The target was a PIN domain-containing protein from Pseudomonadota, with the sequence: MIGVDTNILLRLWLDDDPAQGRRIDALLAEHGGAPGSLLVTDVVLAEAVWTLRSAFSQDKAAQLSAVRSLLDEAAFAFEDREAIGRAVAMFESASCGFSDCLVVAKHAHQGCDFTATFDRAMRKLPGVRVL

The starting binder was a nanobody (VHH), with the sequence: QVKLEESGGGLVQAGGSLRLSCAASGRTSTIVTMGWFRQTPGKERELVAAITVLGDTTHYADSVKGRFTISRDNAKSTVYLQMNSLKPEDTAVYYCAARTILTRKNYWGPGTQVTVSS

The predicted pose of the binder on its target:
Amino acid sequence: MIGVDTNILLRLWLDDDPAQGRRIDALLAEHGGAPGSLLVTDVVLAEAVWTLRSAFSQDKAAQLSAVRSLLDEAAFAFEDREAIGRAVAMFESASCGFSDCLVVAKHAHQGCDFTATFDRAMRKLPGVRVL
Amino acid sequence: QVKLEESGGGLVQAGGSLRLSCAASGRTSTIVTMGWFRQTPGKERELVAAITVLGDTTHYADSVKGRFTISRDNAKSTVYLQMNSLKPEDTAVYYCAARTILTRKNYWGPGTQVTVSS
Repeated sequence: MIGVDTNILLRLWLDDDPAQGRRIDALLAEHGGAPGSLLVTDVVLAEAVWTLRSAFSQDKAAQLSAVRSLLDEAAFAFEDREAIGRAVAMFESASCGFSDCLVVAKHAHQGCDFTATFDRAMRKLPGVRVL
Repeated sequence: QVKLEESGGGLVQAGGSLRLSCAASGRTSTIVTMGWFRQTPGKERELVAAITVLGDTTHYADSVKGRFTISRDNAKSTVYLQMNSLKPEDTAVYYCAARTILTRKNYWGPGTQVTVSS
């Protein structure tokens, strides 16, 4: 099992750099391919999706497609796959970002009564209290 | 496990137009790039056009710029190649190709013949 960072995910999603793509191919030939062999942590996923929006101008549909491409590939492992699935479902209709949805999903998984926030964009998410 | 199926090939007169379609099935959510290659007898497959799933970024071979347009539909599992102002040198077998997030080798369709007469 190896971990992948935000930049690895961006190269895989965007398919925009042939030289780095070949280096990733070499890495995957040596270490990837088995189920659960590539770890994506919540920190990396949140940063990567935010970067798609902020640096690459990708809209919500593109951000959802990006997350789903990881979930549907057996080689990726996650800290909490169920929380990511819930965050995807929330994000489909949310006015807030994917990272906000993931935070709320993770808090619910940990048994929090609610998530407290000042961000009114989160008010419609389940289990959120806007102060 | 991505499967590709082309359609829309055929015979057309020089100066005419043709639209190729490629439907993807299987694990289509993992696809990051789709495109078209072509092959004439005695030559290697050459890239004609490609489009990324994220951002719909397009790339064209110099020989087809301004004449061919690649696009995707809302389903995101189908790619089209609109071929205008066709020339006899465009005669080839056209192959749909797809790359997935982890596979750096193309998945290929069976190919469709395009023949430009005169």

The site was largely helical, with hydrophobic residues (Leu12, Trp13, Leu14, Leu28, Phe76) alongside acidic ones (Asp15, Asp25, Asp72, Glu73). The nanobody's CDR1 loop initially met target Trp13, Asp15 and Asp72, while CDR2 lay against Trp13, Leu14, Leu52 and Gln58. CDR3 brought aliphatic side chains to the region around target Phe76 and arginines to Asp15 and Asp25. Numbering is sequential along each chain and follows no antibody scheme. All structures and binding outcomes were computed, not measured, and may be mistaken.

In trial 1, the L54I/L102I variant, modelled in complex with the target, appeared to be a stronger binder. In CDR2, Ile54 kept the leucine's contact with target Trp13 but exchanged Leu14 and Leu52 for Gln58 and Ala66. In CDR3, Ile102 stayed against target Leu28, Glu73 and Phe76 and gave up Leu38. A β-branched shape may have fitted either surface better, although the contacts did not show which. Both mutations were carried forward.

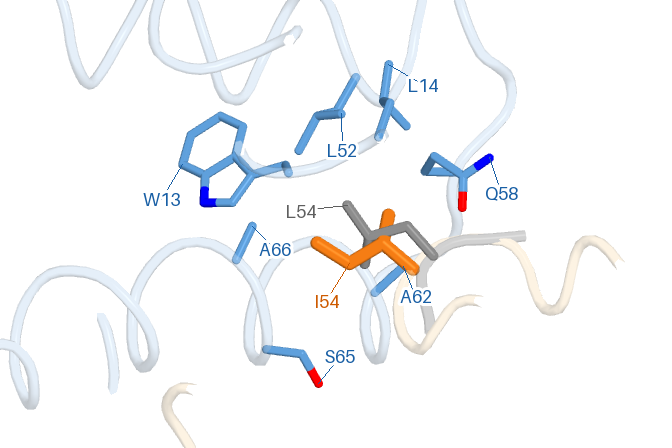
L54I near target Trp13, Leu14, Gln58 and Ala66, with the old side chain in gray, the new one in orange and target residues in blue. Here and below, any dashes link polar atoms that lie close in one sampled model; the text goes by what most predictions agree on, which may be fewer bonds.

In trial 2, I54P/I102N was predicted to weaken binding greatly. The variant could not be placed reliably on the target, so its contacts were unknown. Proline constrains the backbone, and asparagine would bring a polar amide to target Leu28 and Phe76. Either could have spoiled the packing that the isoleucines provided, and both were discarded.

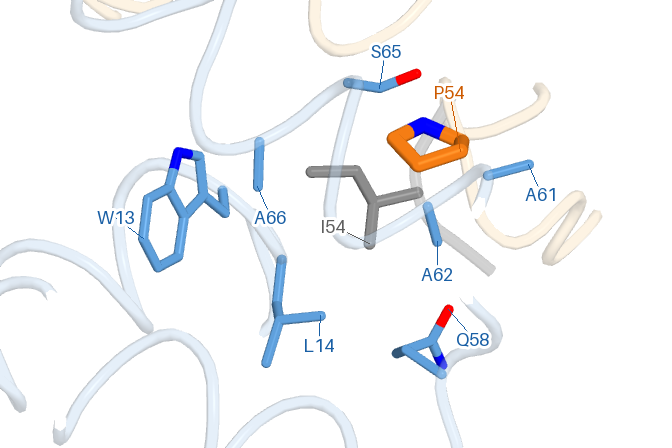
I54P, superimposed on the earlier design's pose, near target Trp13, Gln58 and Ala66.

The T52M/R104N change in trial 3 seemed to hurt predicted binding. Met52 in CDR2 rested on target Leu14 and Asp15, where threonine had only grazed Leu14. In CDR3, Asn104 still touched target Asp25 but lacked the arginine's salt bridges to Asp15 and Asp25, and binder Ile102 lost target Leu28. The lost charge pairing probably outweighed the added packing, and neither mutation was kept.

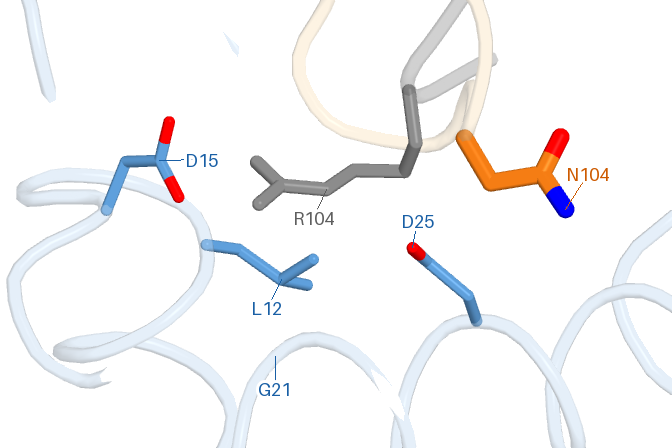
R104N beside target Asp15, Gly21 and Asp25.

Trial 4, V32T/T33V, gave essentially no change in predicted binding. In CDR1, Thr32 brushed target Leu12 and Trp13 as lightly as valine had, and Val33 replaced a hydrogen bond to target Asp15 with simple packing. This suggested that the hydroxyl of binder Thr33 contributed little. The trial 1 variant remained the best design so far.

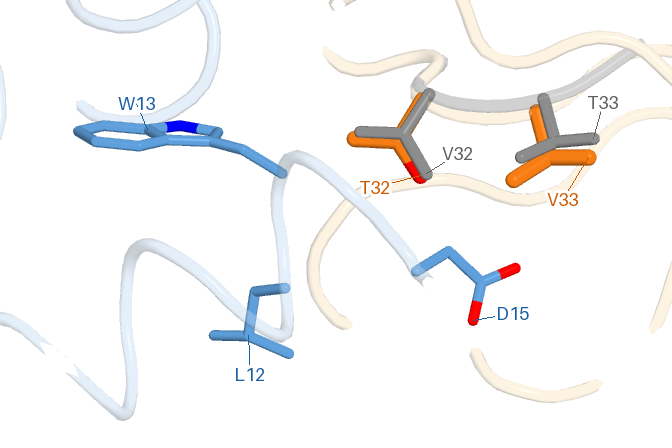
V32T/T33V beside target Leu12, Trp13 and Asp15.

With I54M/G55L, in trial 5, the computed affinity stayed about where it was. Met54 left target Ala66 but added Leu14, Leu52 and Ala62, and its backbone took over the hydrogen bonding to Gln58 from binder Gly55. Leu55 lay against target Leu14, Asp16 and Phe56. Elsewhere, binder Val32 settled onto target Trp13 and Asp15, while binder Ile102 lost target Leu28. The broader contact brought no evident benefit, and the pair was set aside.

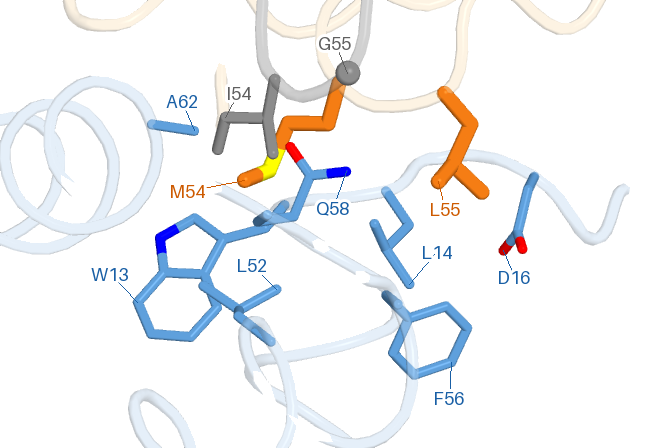
I54M/G55L among target Trp13, Leu14, Asp16, Phe56 and Gln58.

Under V32T/T57I, in trial 6, the modelled interface became neither appreciably stronger nor weaker. Thr32 again only skimmed target Leu12 and Trp13. Ile57 in CDR2 reached target Leu14, whereas threonine had made no lasting contact. Extra hydrophobic contact with Leu14 apparently offered little, and neither mutation was retained.

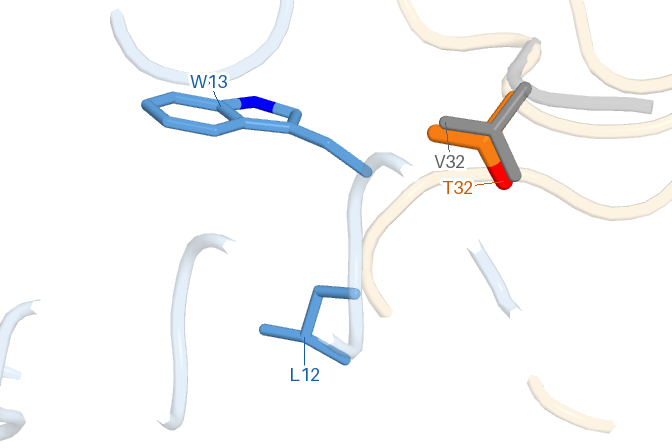
V32T next to target Leu12 and Trp13.

The R27V/V32W variant of trial 7 was modelled as a much weaker binder. In CDR1, Val27 lost the arginine's marginal contact with target Asp72. Trp32 made far more contact than valine, hydrogen bonding to the backbone of target Trp13 and pressing against Trp13, Ser65, Ala66 and Ser69, while binder Thr52 gained target Asp15. These contacts did not explain the result. Crowding by the indole or loss of positive charge near an acidic surface may have contributed, and the pair was rejected.

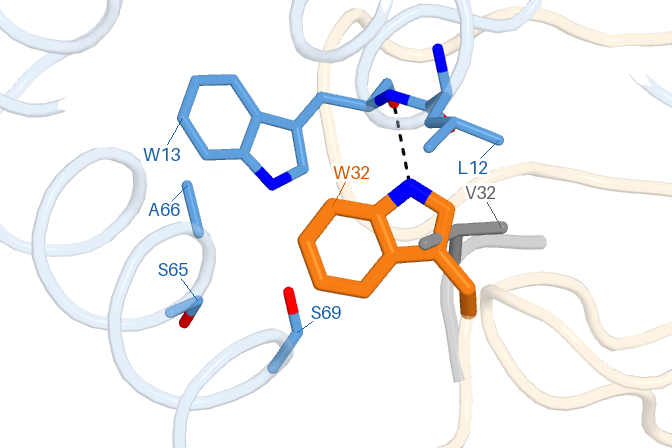
V32W among target Trp13, Ser65, Ala66 and Ser69.

In trial 8, R27N/R104Y was predicted to weaken binding severely, and no dependable model of the complex emerged. Both mutations removed positive charge from a binder facing an acidic site. Tyrosine could not reproduce the salt bridges from binder Arg104 to target Asp15 and Asp25, a plausible cause, although the mutations were not tested separately. Both arginines stayed.

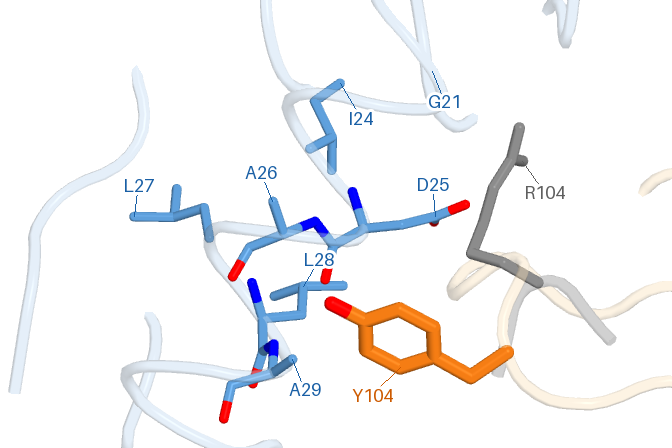
R104Y, overlaid on the earlier design's pose, near target Ile24, Asp25 and Leu28.

The T33R/G55S change in trial 9 seemed to help predicted binding. Arg33 turned the threonine's hydrogen bond with target Asp15 into a salt bridge. Ser55 lost the glycine's backbone hydrogen bond to target Gln58 and made only glancing contact with Leu14 and Gln58, and binder Ile54 also left Gln58. Since CDR2 mainly lost contacts, the new charge pair was the likelier source of the gain, though it was not isolated. This variant became the best design so far.

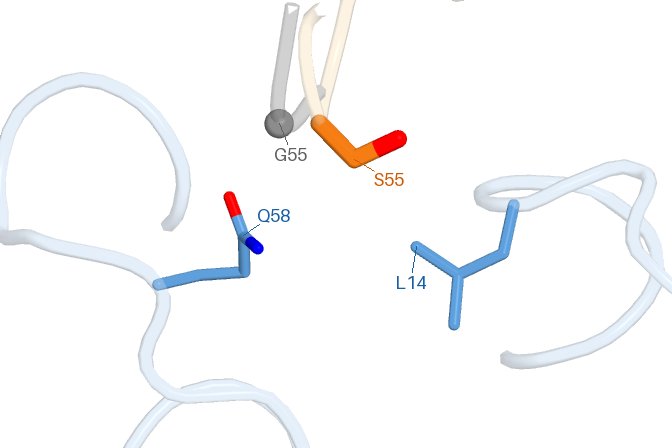
G55S beside target Leu14 and Gln58.

Trial 10, T52N/R99H, gave a better predicted binder. Where Thr52 had scarcely reached target Leu14, Asn52 hydrogen bonded to the backbone of Trp13 and Leu14, a role well suited to an amide. In CDR3, His99 replaced a salt bridge to target Asp15 with a hydrogen bond. With binder Arg33 and Arg104 already paired to that aspartate, another arginine may have been redundant. Binder Arg27 lost a hydrogen bond to the backbone of target Asp72, but both mutations were carried forward.

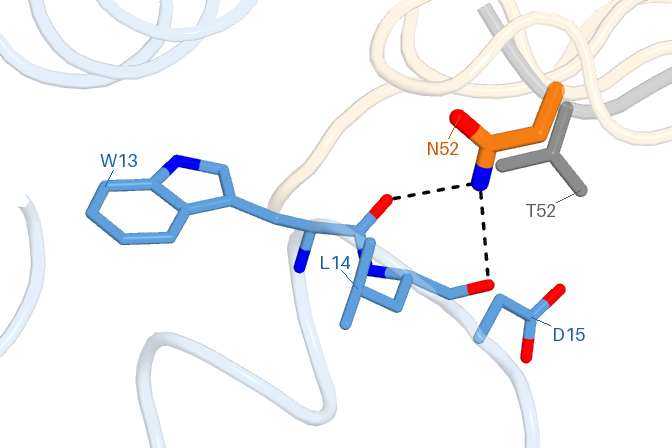
T52N alongside target Trp13, Leu14 and Asp15.

With S55K/R104H, in trial 11, the computed affinity fell sharply, and the binder's position became too uncertain for contacts to be assigned. Histidine is shorter than arginine and mostly neutral, so it was unlikely to bridge target Asp15 and Asp25. Lysine, replacing a serine that had only brushed the target, evidently did not compensate and may have done harm itself. The pair was discarded.

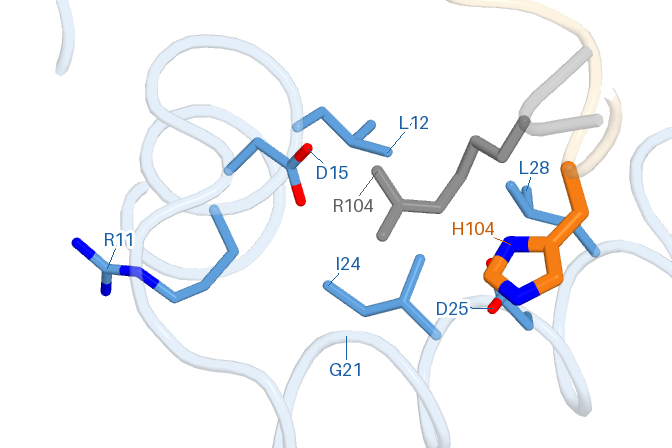
R104H, placed on the earlier design's pose, near target Asp15, Gly21 and Asp25.

Under T30N/R33V, in trial 12, the modelled interface became much weaker. In CDR1, Asn30 traded the threonine's packing against target Asp72 and Glu73 for contact with Ser69 and a hydrogen bond to Glu73, and binder Arg27 regained its bond to the Asp72 backbone. Val33 lost the salt bridge and hardly reached target Asp15. Valine had been tolerated in place of threonine in trial 4, so any penalty at this position probably reflected the missing arginine. Neither mutation was kept.

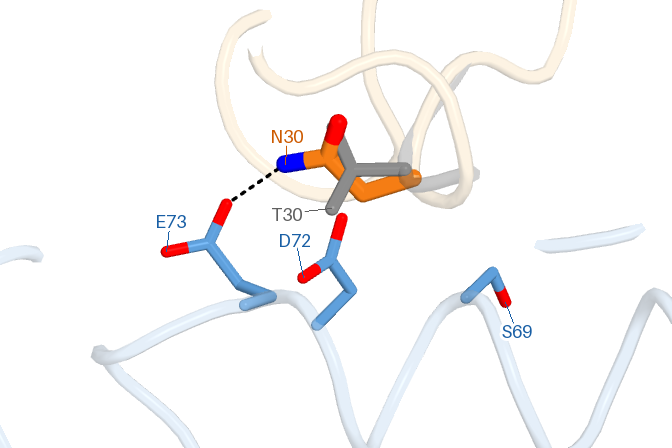
T30N beside target Ser69, Asp72 and Glu73.

In trial 13, the S29Q/R104F variant appeared in the model to be a far weaker binder. Gln29 in CDR1 lay against target Arg68 and Asp72 without the serine's hydrogen bond. Phe104 rested on target Leu28, and the salt bridges to Asp15 and Asp25 disappeared. Binder Thr103 gained a hydrogen bond to target Asp25 and binder Lys105 a salt bridge to Glu73, while binder Thr30 lost Glu73 and His99 lost its bond to Asp15. The new contacts seemingly could not replace the old, and the variant was dropped.

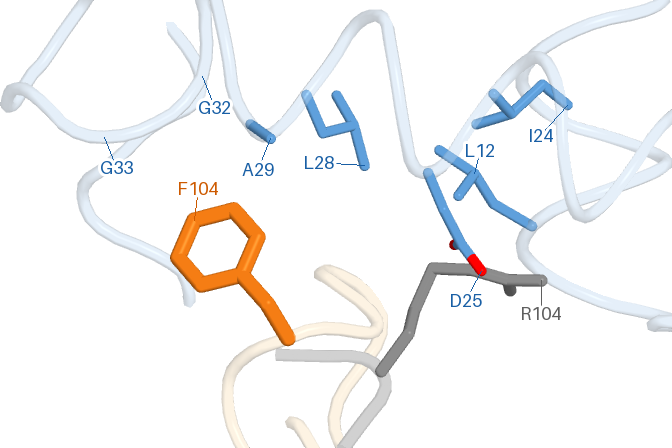
R104F among target Leu12, Ile24, Asp25 and Leu28.

In trial 14, R33I/N52I was predicted to weaken binding greatly, and no trustworthy placement was obtained. Isoleucine side chains could supply neither the salt bridge to target Asp15 nor the hydrogen bonds to the backbone of Trp13 and Leu14. This stretch of the target probably needed polar partners despite its hydrophobic side chains. The best design so far was unchanged.

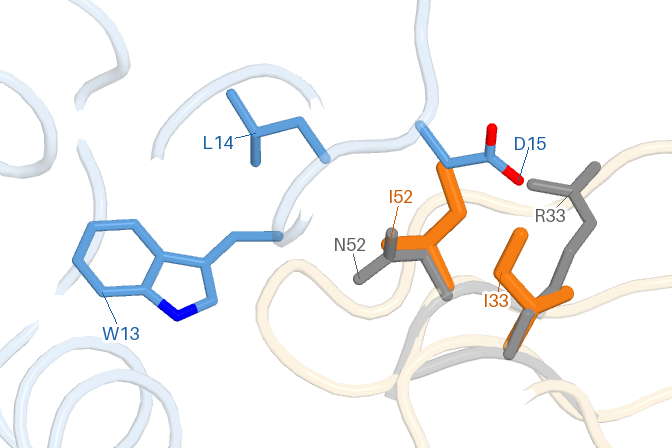
R33I/N52I, superimposed on the earlier design's pose, near target Trp13, Leu14 and Asp15.

The I54M/H99R change in trial 15 seemed to hurt predicted binding. Binder Ile54 had by then come to rest on target Ala62, Ser65 and Ala66, and methionine gave up Ala62. Arg99 restored a salt bridge to target Asp15, and binder Arg27 again bonded to the backbone of target Asp72. Poorer packing or an excess of arginines around Asp15 could have accounted for the loss. Neither mutation was adopted.

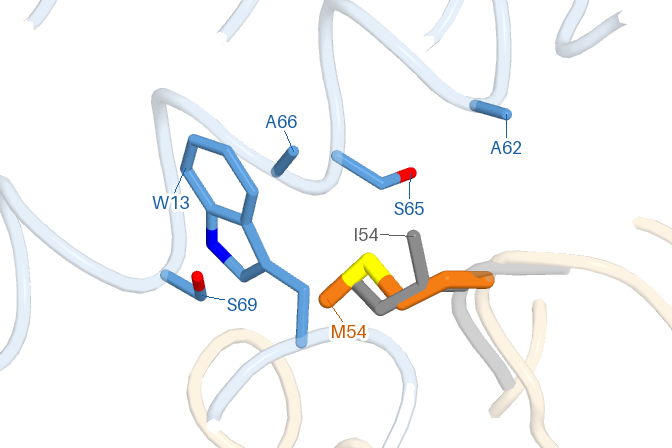
I54M near target Trp13, Ala62, Ser65 and Ala66.

The best design overall came from trial 10, carried T33R/T52N/L54I/G55S/R99H/L102I, and was predicted to bind far better than the starting nanobody, with a confidently modelled interface. Its sequence was: QVKLEESGGGLVQAGGSLRLSCAASGRTSTIVRMGWFRQTPGKERELVAAINVISDTTHYADSVKGRFTISRDNAKSTVYLQMNSLKPEDTAVYYCAAHTIITRKNYWGPGTQVTVSS

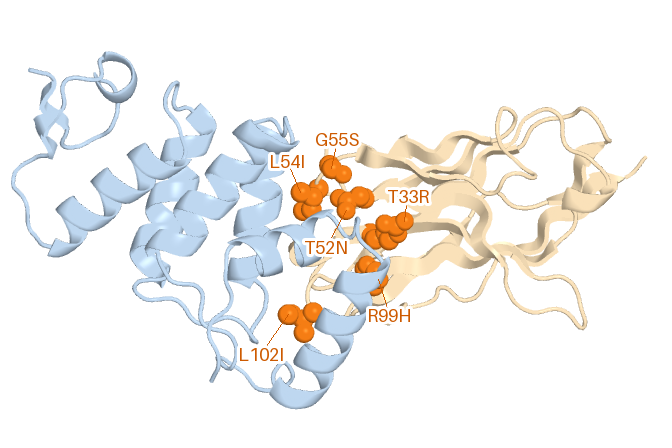
The final complex, with the target in pale blue, the binder in pale orange and side chains that differ from the start as orange spheres.

Because mutations were always paired, the roles of single positions remained inferences. The predictions favored arginine at binder position 104, spanning target Asp15 and Asp25, and at position 33, paired with Asp15. They also favored hydrogen-bonding side chains: Asn52 for the backbone of target Trp13 and Leu14, and His99 for Asp15. Binder Ser29 and Thr30 met the target around Asp72. Hydrophobic packing came from isoleucines, at position 54 against the helix bearing target Ala62 and Ala66, and at 102 and the unvaried 101 around target Phe76. Added hydrophobic contact from binder positions 55 and 57 brought no predicted gain. The predictions disfavored variants that replaced Arg104 or Arg33, as well as those with tryptophan at 32, a hydrophobic residue at 52, proline at 54 together with asparagine at 102, or no arginine at 27.